# Nanobody design against a Bacteroidales DUF3791 protein

A tyrosine stands out among the acidic side chains of one helix in the target, a DUF3791 domain-containing protein from Bacteroidales. The site around it includes a second helical stretch and the loop between the two.

Target sequence: MNFEQLCFTTFCVGSLADALKMSAGKVYGMLRSSGILTEYLLPGYEVLHTFSKEYIVDDLISYMKEKGVLE

Starting nanobody (VHH): QVQLQESGGGLVQPGGSLRLSCAASGFTISSYSMSWVRQAPGEGREWVSTIRGTGGTLYYADSVKGRFTIARDNVKNTLYLLMDSLKSDDTAVYYCARLGHSPDGLFYWGQGTQVTVSS

This is the structural model for those sequences.
């Protein structure tokens, strides 16, 4: 994970934590255990970091529900 | 095999309008989030707009809100970008993209269509 990917990951975790009313640590754990971090956010950084906060949060919530880590 | 083919680009004056089309094959367009992404000369790719598969929620970059409209035709399996009030800053190659969550692959891209807004 390079510096830009780390910054993007931190942004996604913080934005999700705010939206879901969860701790950043719990959100990070969910993204990692579901494979969303390693299979989606990191490989997709070059494009995903240009998306709006509004979209990326909605997309990640939807994906977390698909993976079963969120209801 | 997933294929995306963009069309409708061209040369247009500032304030003009264009409609981009993206014909999709190998999958049902309404089942996926579909995006327009553009790339100006010497720059990285910039997200423009997305329509979600489920529910059809629309998202726009701030730079295009109120001027661009994303739409799809599920019968023709085609994605559209209706561009109004075009500005020189809109000059770019416009790509149609399918955003995939694993295991379907991350992004499928078309070849792009050139939009040039003469100043």
């Amino acid at each position: 994970m390079n510096f830009e990917q780390l910054c993007f990951t931190t942004f996604c975790v913080g934005s999700l934590a705010d939206a879901l009313k969860m701790s950043a640590g719990k959100v990070y754990g969910m993204l990692r255990s579901s494979g969303i971090l390693t299979e989606y956010l990191l490989p997709g950084y070059e494009v995903l970091h240009t998306f709006s906060k509004e979209y990326i949060v909605d997309d990640l919530i939807s994906y977390m529900k698909e993976k079963g880590v969120l209801e | 095999q997933v294929q995306l083919q963009e069309s409708g680009g061209g040369l247009v004056q500032p304030g003009g309008s264009l409609r981009l089309s993206c014909a999709a094959s190998g999958f049902t367009i309404s089942s996926y989030s579909m995006s327009w992404v553009r790339q100006a000369p010497g720059e990285g790719r910039e997200w423009v707009s997305t329509i979600r598969g489920t529910g059809g929620t629309l998202y726009y970059a701030d730079s295009v809100k109120g001027r661009f409209t994303i739409a799809r035709d599920n019968v023709k399996n085609t994605l559209y970008l209706l561009m109004d009030s075009l500005k020189s800053d809109d000059t770019a190659v416009y790509y149609c993209a399918r955003l995939g969550h694993s295991p379907d692959g991350l992004f499928y891209w078309g070849q792009g269509t050139q939009v040039t807004v003469s100043s």

All structures and outcomes here were computed rather than measured, and may not reflect real binding. Residues are numbered sequentially along each chain, not by an antibody scheme.

That tyrosine, target Tyr55, initially lay against binder Thr50, Tyr59 and Leu99. The binder's framework added Trp47 on the target's loop and Trp109 on target Val47. Every change below was made in the binder, on the best design so far.

## 1. Tyr59Asn

Binder Tyr59, in CDR2, lay against target Glu54, Tyr55 and Asp58 and hydrogen-bonded to Asp58. The predicted call on Tyr59Asn was greatly reduced binding, so the starting design stayed. The variant could not be placed reliably on the target. Asparagine was probably too short to cover the surface the ring had occupied.

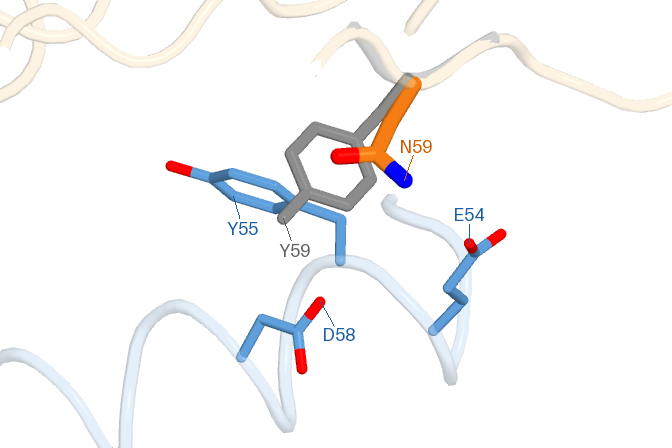
Tyr59Asn laid onto the earlier design's pose, with the old side chain gray, the new one orange, and target Glu54, Tyr55 and Asp58 blue. Only one of the repeated predictions is pictured each time, with dashes for its possible hydrogen bonds; the text follows the consensus of the predictions, so the two can differ.

## 2. Tyr59Lys

Tyr59Lys put a flexible, positive side chain where the ring had met target Glu54, Tyr55 and Asp58. In its presence, modelled binding appeared sharply diminished, and the change was dropped. No dependable binding geometry emerged. A charge complementary to the nearby acids apparently could not substitute for the tyrosine.

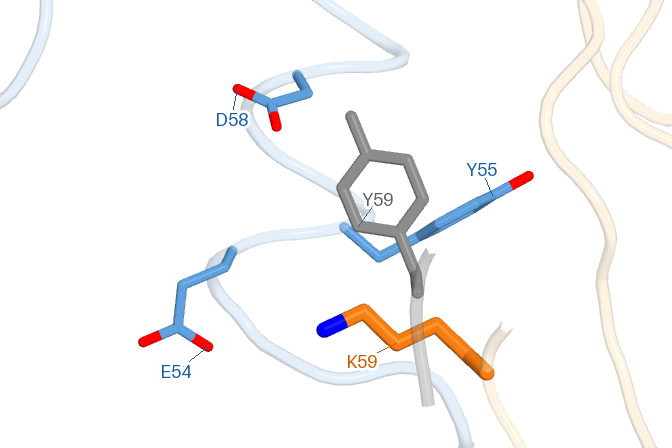
Tyr59Lys beside target Glu54, Tyr55 and Asp58.

## 3. Leu106Ile

Binder Leu106, in CDR3, rested on target Tyr40 and Pro43. Computationally, the binder carrying Leu106Ile bound favorably compared with the starting design and became the best design so far. Isoleucine touched the same two residues, so the contacts did not explain the gain. Branching closer to the backbone may have improved the fit or steadied the loop.

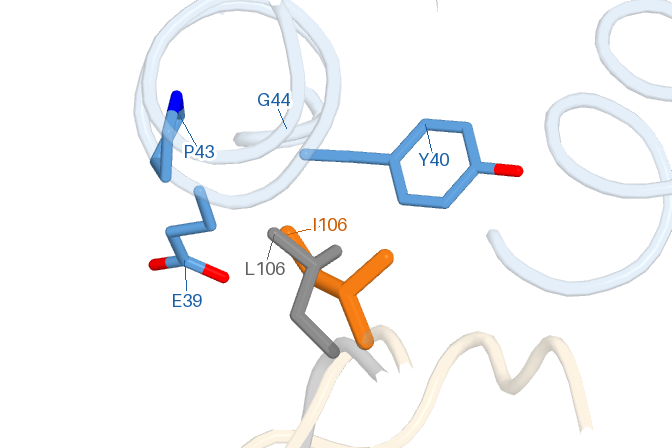
Leu106Ile with target Glu39, Tyr40, Pro43 and Gly44.

## 4. Leu99Phe

Binder Leu99, in CDR3, now sat against target Tyr40 and Tyr55. The thing to know about Leu99Phe is that it weakened the predicted interaction, so leucine stayed.

The phenylalanine met target Val47 and Phe51 instead. Around it, binder Phe107 left target Val47 and picked up Tyr40 and Gly44, binder Val37 reached target Val47, and binder His101 lost target Tyr40. The ring probably did not fit the leucine's space and disturbed its neighbours.

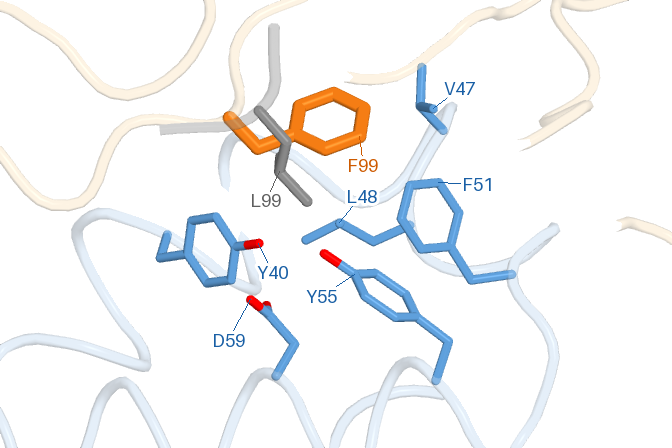
Leu99Phe among target Tyr40, Val47, Phe51 and Tyr55.

## 5. Arg52Leu + Leu99Val

Binder Arg52, in CDR2, hydrogen-bonded to target Ser62, while Leu99 touched target Tyr40 and Tyr55. For this binder, Arg52Leu + Leu99Val was predicted to hinder binding severely, and neither change was kept.

Leu52 leaned on target Tyr55 but could not supply the hydrogen bond, and Val99 only grazed the two tyrosines. Either loss could have mattered, and the variant did not separate them.

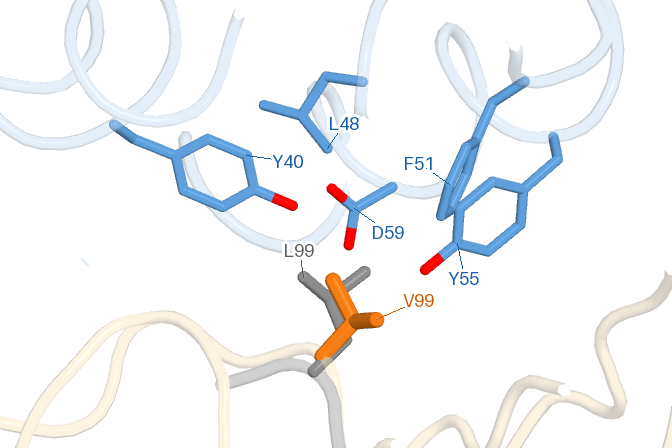
Leu99Val with target Tyr40, Leu48, Phe51 and Tyr55.

## 6. Tyr59Arg

Tyr59Arg replaced the ring lying on target Glu54, Tyr55 and Asp58 with a long side chain ending in a flat, positive group. For this variant, computed association was strongly disfavored relative to the best design so far, and tyrosine remained. The prediction settled on no trustworthy arrangement. As with lysine, shape seemed to matter more here than attraction to the acids.

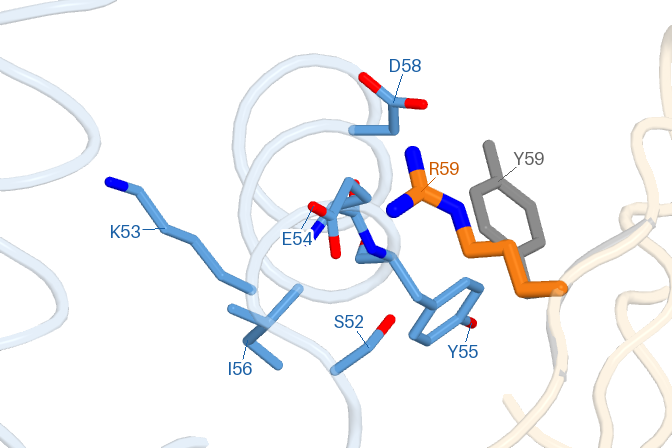
Tyr59Arg overlaid on the earlier design's pose, near target Glu54, Tyr55 and Asp58.

## 7. Tyr59Phe

Tyr59Phe removed only the hydroxyl that hydrogen-bonded to target Asp58. The predicted call was reduced binding, and the change was set aside.

The ring still covered target Glu54, Tyr55 and Asp58, but the hydrogen bond was gone. A new salt bridge from binder Arg52 to target Asp58 and contact between binder Leu99 and target Phe51 did not compensate. The loss was milder than with earlier replacements, suggesting that both ring and hydroxyl contributed.

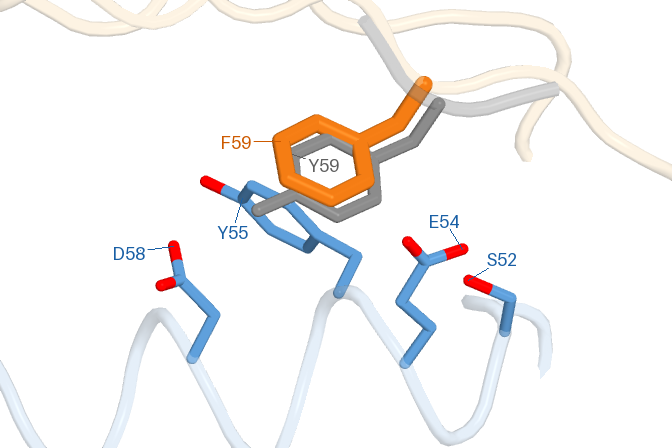
Tyr59Phe with target Ser52, Glu54, Tyr55 and Asp58.

## 8. Thr50Val + Leu99Val

Binder Thr50, in CDR2, touched target Tyr55, and Leu99 touched target Tyr40 and Tyr55. In the presence of Thr50Val + Leu99Val, predicted binding appeared greatly diminished, and the pair was discarded.

No reliable complex was available to inspect. Losing a hydroxyl and shortening a side chain may have spoiled the fit around target Tyr55, but neither change could be blamed individually.

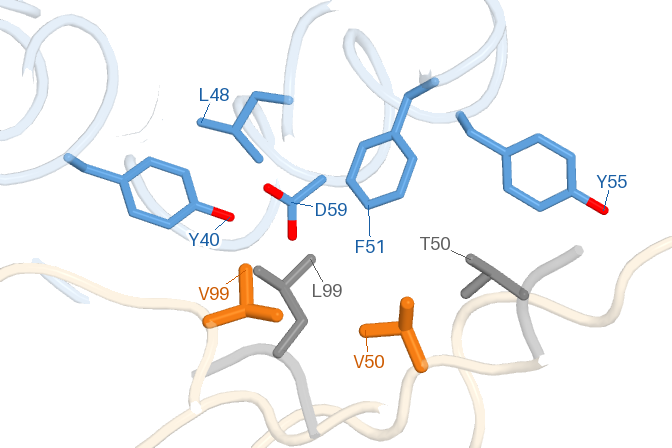
Thr50Val + Leu99Val near target Tyr40, Leu48, Phe51 and Tyr55.

## 9. Leu99Phe + Phe107Tyr

In CDR3, binder Leu99 contacted target Tyr40 and Tyr55, and Phe107 sat on the hydrophobic patch of target Val47, Leu48 and Phe51. Computationally, the binder carrying Leu99Phe + Phe107Tyr bound very unfavorably compared with the best design so far, which stood.

Tyr107 moved to target Tyr40, Pro43 and Gly44, hydrogen-bonding to the backbones of Tyr40 and Gly44. Phe99 took over target Val47 and Phe51, with binder Val37 and Arg45 also reaching Val47. Hydrogen bonds from binder Arg52 and His101 to target Ser62 and Tyr63 disappeared, as did packing of binder Tyr59 on target Asp58. The rearrangement apparently cost more than its new bonds returned.

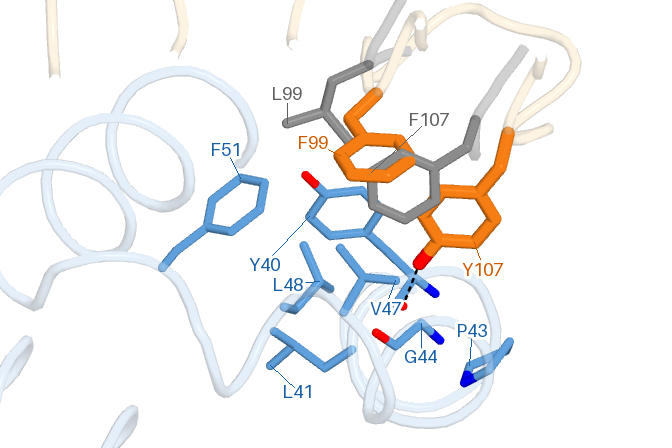
Leu99Phe + Phe107Tyr with target Tyr40, Pro43, Gly44, Val47, Leu48 and Phe51.

## 10. Tyr59Leu

Tyr59Leu offered target Glu54, Tyr55 and Asp58 a branched hydrocarbon in place of the ring they had touched. The main point is that it greatly weakened the modelled interaction, and it was not retained. The variant found no convincing position on the target. Hydrophobicity without a flat ring or hydroxyl seemed insufficient.

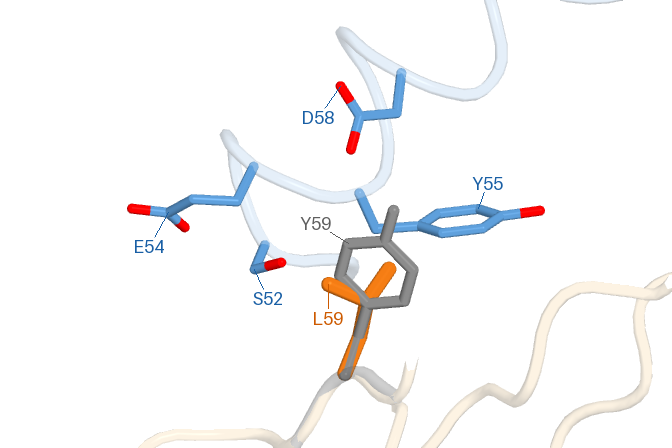
Tyr59Leu superimposed on the earlier design's pose, with target Ser52, Glu54, Tyr55 and Asp58.

## 11. Ser33Asp

Binder Ser33, in CDR1, only brushed target Tyr55. For this binder, Ser33Asp was predicted to help binding greatly, and it joined Leu106Ile in the best design so far.

Asp33 pressed against target Tyr55 and hydrogen-bonded to it. Binder Arg52 also settled on that tyrosine and binder Val37 reached target Val47, while binder Tyr59 lost its packing on target Asp58. A carboxylate is a good acceptor for a tyrosine hydroxyl, which probably outweighed repulsion from nearby target Asp59.

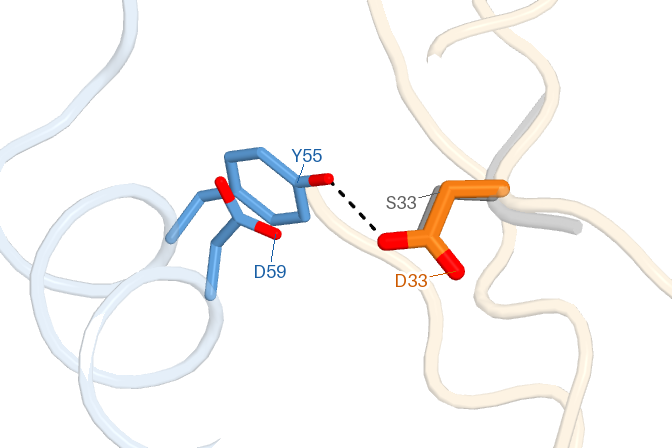
Ser33Asp with target Tyr55 and Asp59.

## 12. Leu99Phe

Leu99Phe was tried again with Asp33 present, the leucine still touching target Tyr40 and Tyr55. For this variant, predicted association was heavily disfavored relative to the best design so far, and leucine stayed.

Phe99 contacted only target Phe51. Binder Asp33 lost its packing on target Tyr55, and binder Phe107 lost target Phe51, although binder Trp47 and Tyr59 gained contact with target Tyr55 and Asp58, respectively. Again the ring seemed to unsettle its neighbours.

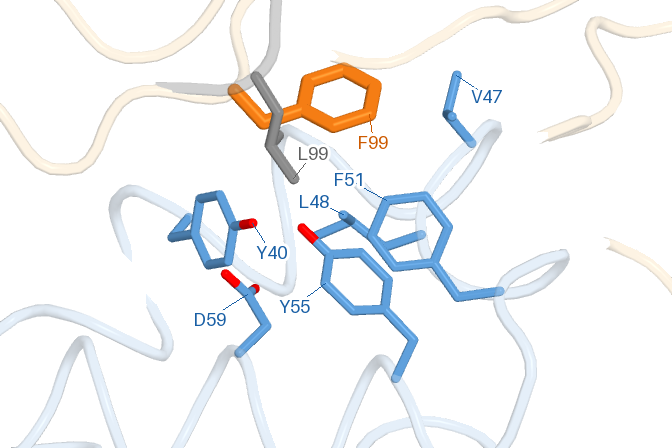
Leu99Phe with target Tyr40, Val47, Leu48, Phe51 and Tyr55.

## 13. Thr57Lys + Gly100Ser

Binder Thr57, in CDR2, had no lasting contact with the target, and Gly100, in CDR3, just skimmed target Tyr40. The predicted call on Thr57Lys + Gly100Ser was enhanced binding, and both changes were carried forward.

Lys57 formed salt bridges with target Glu54 and Asp58, while Ser100 remained at the fringe of Tyr40. Binder Tyr59 regained its packing on target Asp58, and binder Val37 left target Val47. The salt bridges were a plausible explanation, but neither change was tested alone.

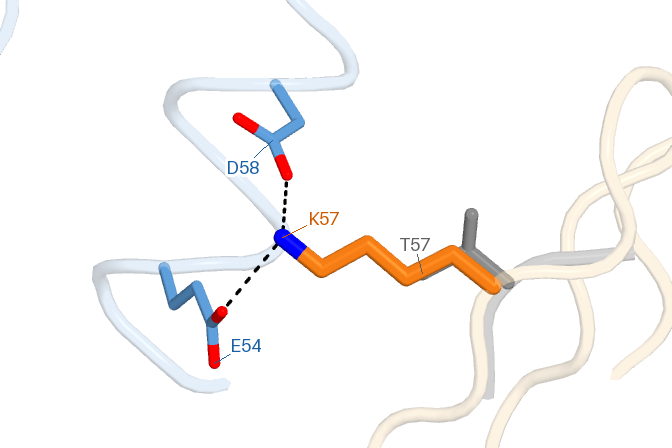
Thr57Lys with target Glu54 and Asp58.

## 14. Tyr59Ala + Leu99Val

Binder Tyr59 covered target Glu54, Tyr55 and Asp58, and Leu99 spanned target Tyr40 and Tyr55. With Tyr59Ala + Leu99Val present, computed binding appeared diminished, and both changes were dropped.

Ala59 made no consistent contact, Val99 kept only target Tyr40, and binder Phe107 lost target Phe51. Both smaller side chains probably left gaps. The loss was milder than in earlier variants lacking a ring at position 59, perhaps because Asp33 and Lys57 now helped hold the helix.

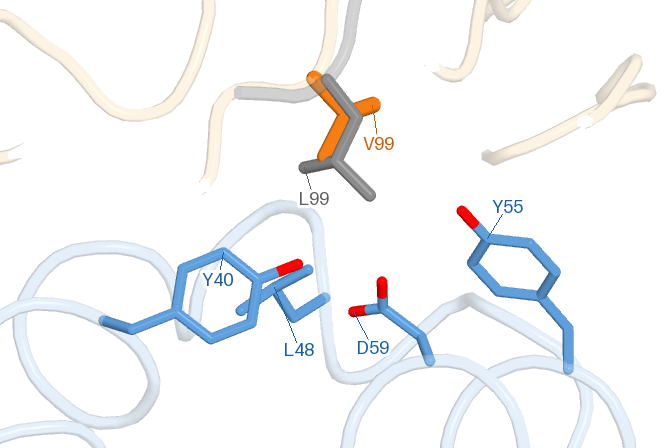
Leu99Val with target Tyr40, Leu48, Tyr55 and Asp59.

## 15. His101Arg

Binder His101, in CDR3, lay against target Tyr40, Tyr63 and Glu66 and hydrogen-bonded to Asp59 and Glu66. Computationally, the binder carrying His101Arg bound comparably to the best design so far, so histidine stayed.

Arg101 kept both tyrosine contacts, formed salt bridges with both acids, and made backbone hydrogen bonds involving target Asp59 and Tyr63. However, binder Leu99 lost target Tyr55 and binder Ile106 lost target Pro43. Better charge pairing may have been offset by looser packing.

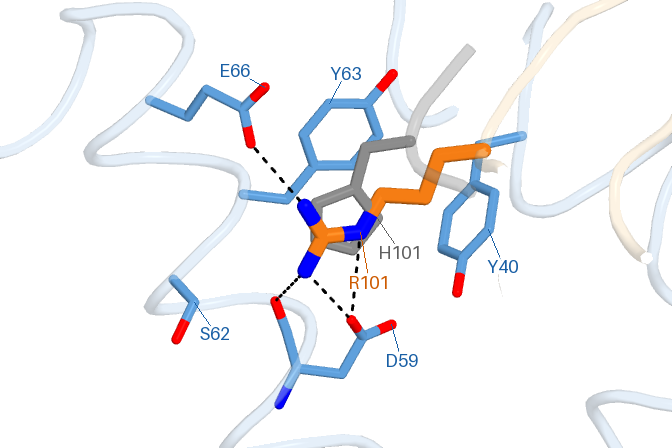
His101Arg with target Tyr40, Asp59, Ser62, Tyr63 and Glu66.

## 16. Arg52Gln

Binder Arg52 rested on target Tyr55 and Asp58 and hydrogen-bonded to Ser62. The thing to know about Arg52Gln is that it left the predicted strength of the interaction about the same, and it was not adopted. Gln52 had no persistent partner on the target, which suggested that the arginine's contacts added little net benefit in this design.

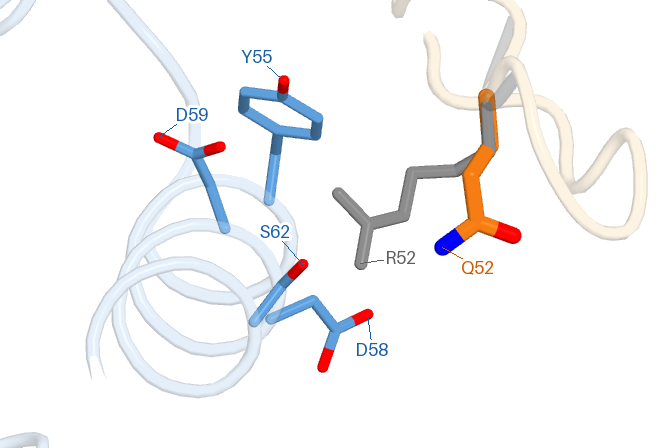
Arg52Gln with target Tyr55, Asp58, Asp59 and Ser62.

## 17. Ser35Tyr + Tyr59Glu

Binder Ser35, in CDR1, scarcely reached target Phe51, while Tyr59 lay along target Glu54, Tyr55 and Asp58. For this binder, Ser35Tyr + Tyr59Glu was expected to hinder binding severely, and the pair was rejected.

Tyr35 met target Phe51 and Tyr55, hydrogen-bonding to the latter, and binder Arg45 reached target Glu46. Glu59 still touched target Tyr55 but sat near the like-charged Glu54. The binder lost Asp33 packing on target Tyr55, the Arg52 hydrogen bond to target Ser62, and the Lys57 salt bridge to target Asp58. Repulsion, the missing ring and crowding by Tyr35 could each have contributed.

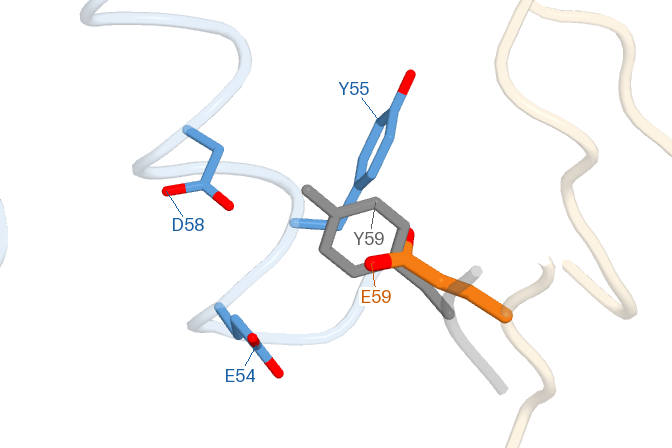
Tyr59Glu with target Glu54, Tyr55 and Asp58.

## The resulting design

The best design overall was variant 13, carrying Ser33Asp + Thr57Lys + Gly100Ser + Leu106Ile. It was predicted to bind far better than the starting nanobody, with a confidently modelled interface.

Final sequence: QVQLQESGGGLVQPGGSLRLSCAASGFTISSYDMSWVRQAPGEGREWVSTIRGTGGKLYYADSVKGRFTIARDNVKNTLYLLMDSLKSDDTAVYYCARLSHSPDGIFYWGQGTQVTVSS

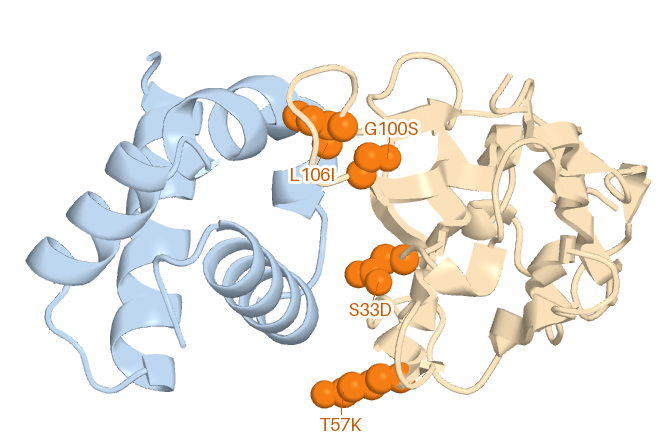
The whole final complex, with the target pale blue, the binder pale orange, and side chains that differ from the start as orange spheres.

## What this target wants from a binder

The predictions favored surrounding target Tyr55, using binder Asp33 as a hydrogen-bond acceptor and Thr50, Tyr59 and Leu99 for packing. Binder position 59 did best with both an aromatic ring and a hydroxyl for target Asp58. Positive charge facing target Glu54 and Asp58 was favored at binder position 57, though tested only together with Ser100.

In CDR3, they favored closely fitted hydrophobic side chains: leucine at 99, isoleucine at 106 against target Tyr40 and Pro43, and phenylalanine at 107 on target Val47, Leu48 and Phe51. Binder position 101 accepted histidine or arginine as a partner for target Asp59 and Glu66, and position 52 tolerated glutamine. Framework Trp47 and Trp109 remained in the interface but were never varied.

The predictions argued against replacing binder Tyr59, even with a complementary charge, and against phenylalanine at 99. Valine at 99 and tyrosine at 35 or 107 appeared only in disfavored pairs, so their individual effects remained uncertain.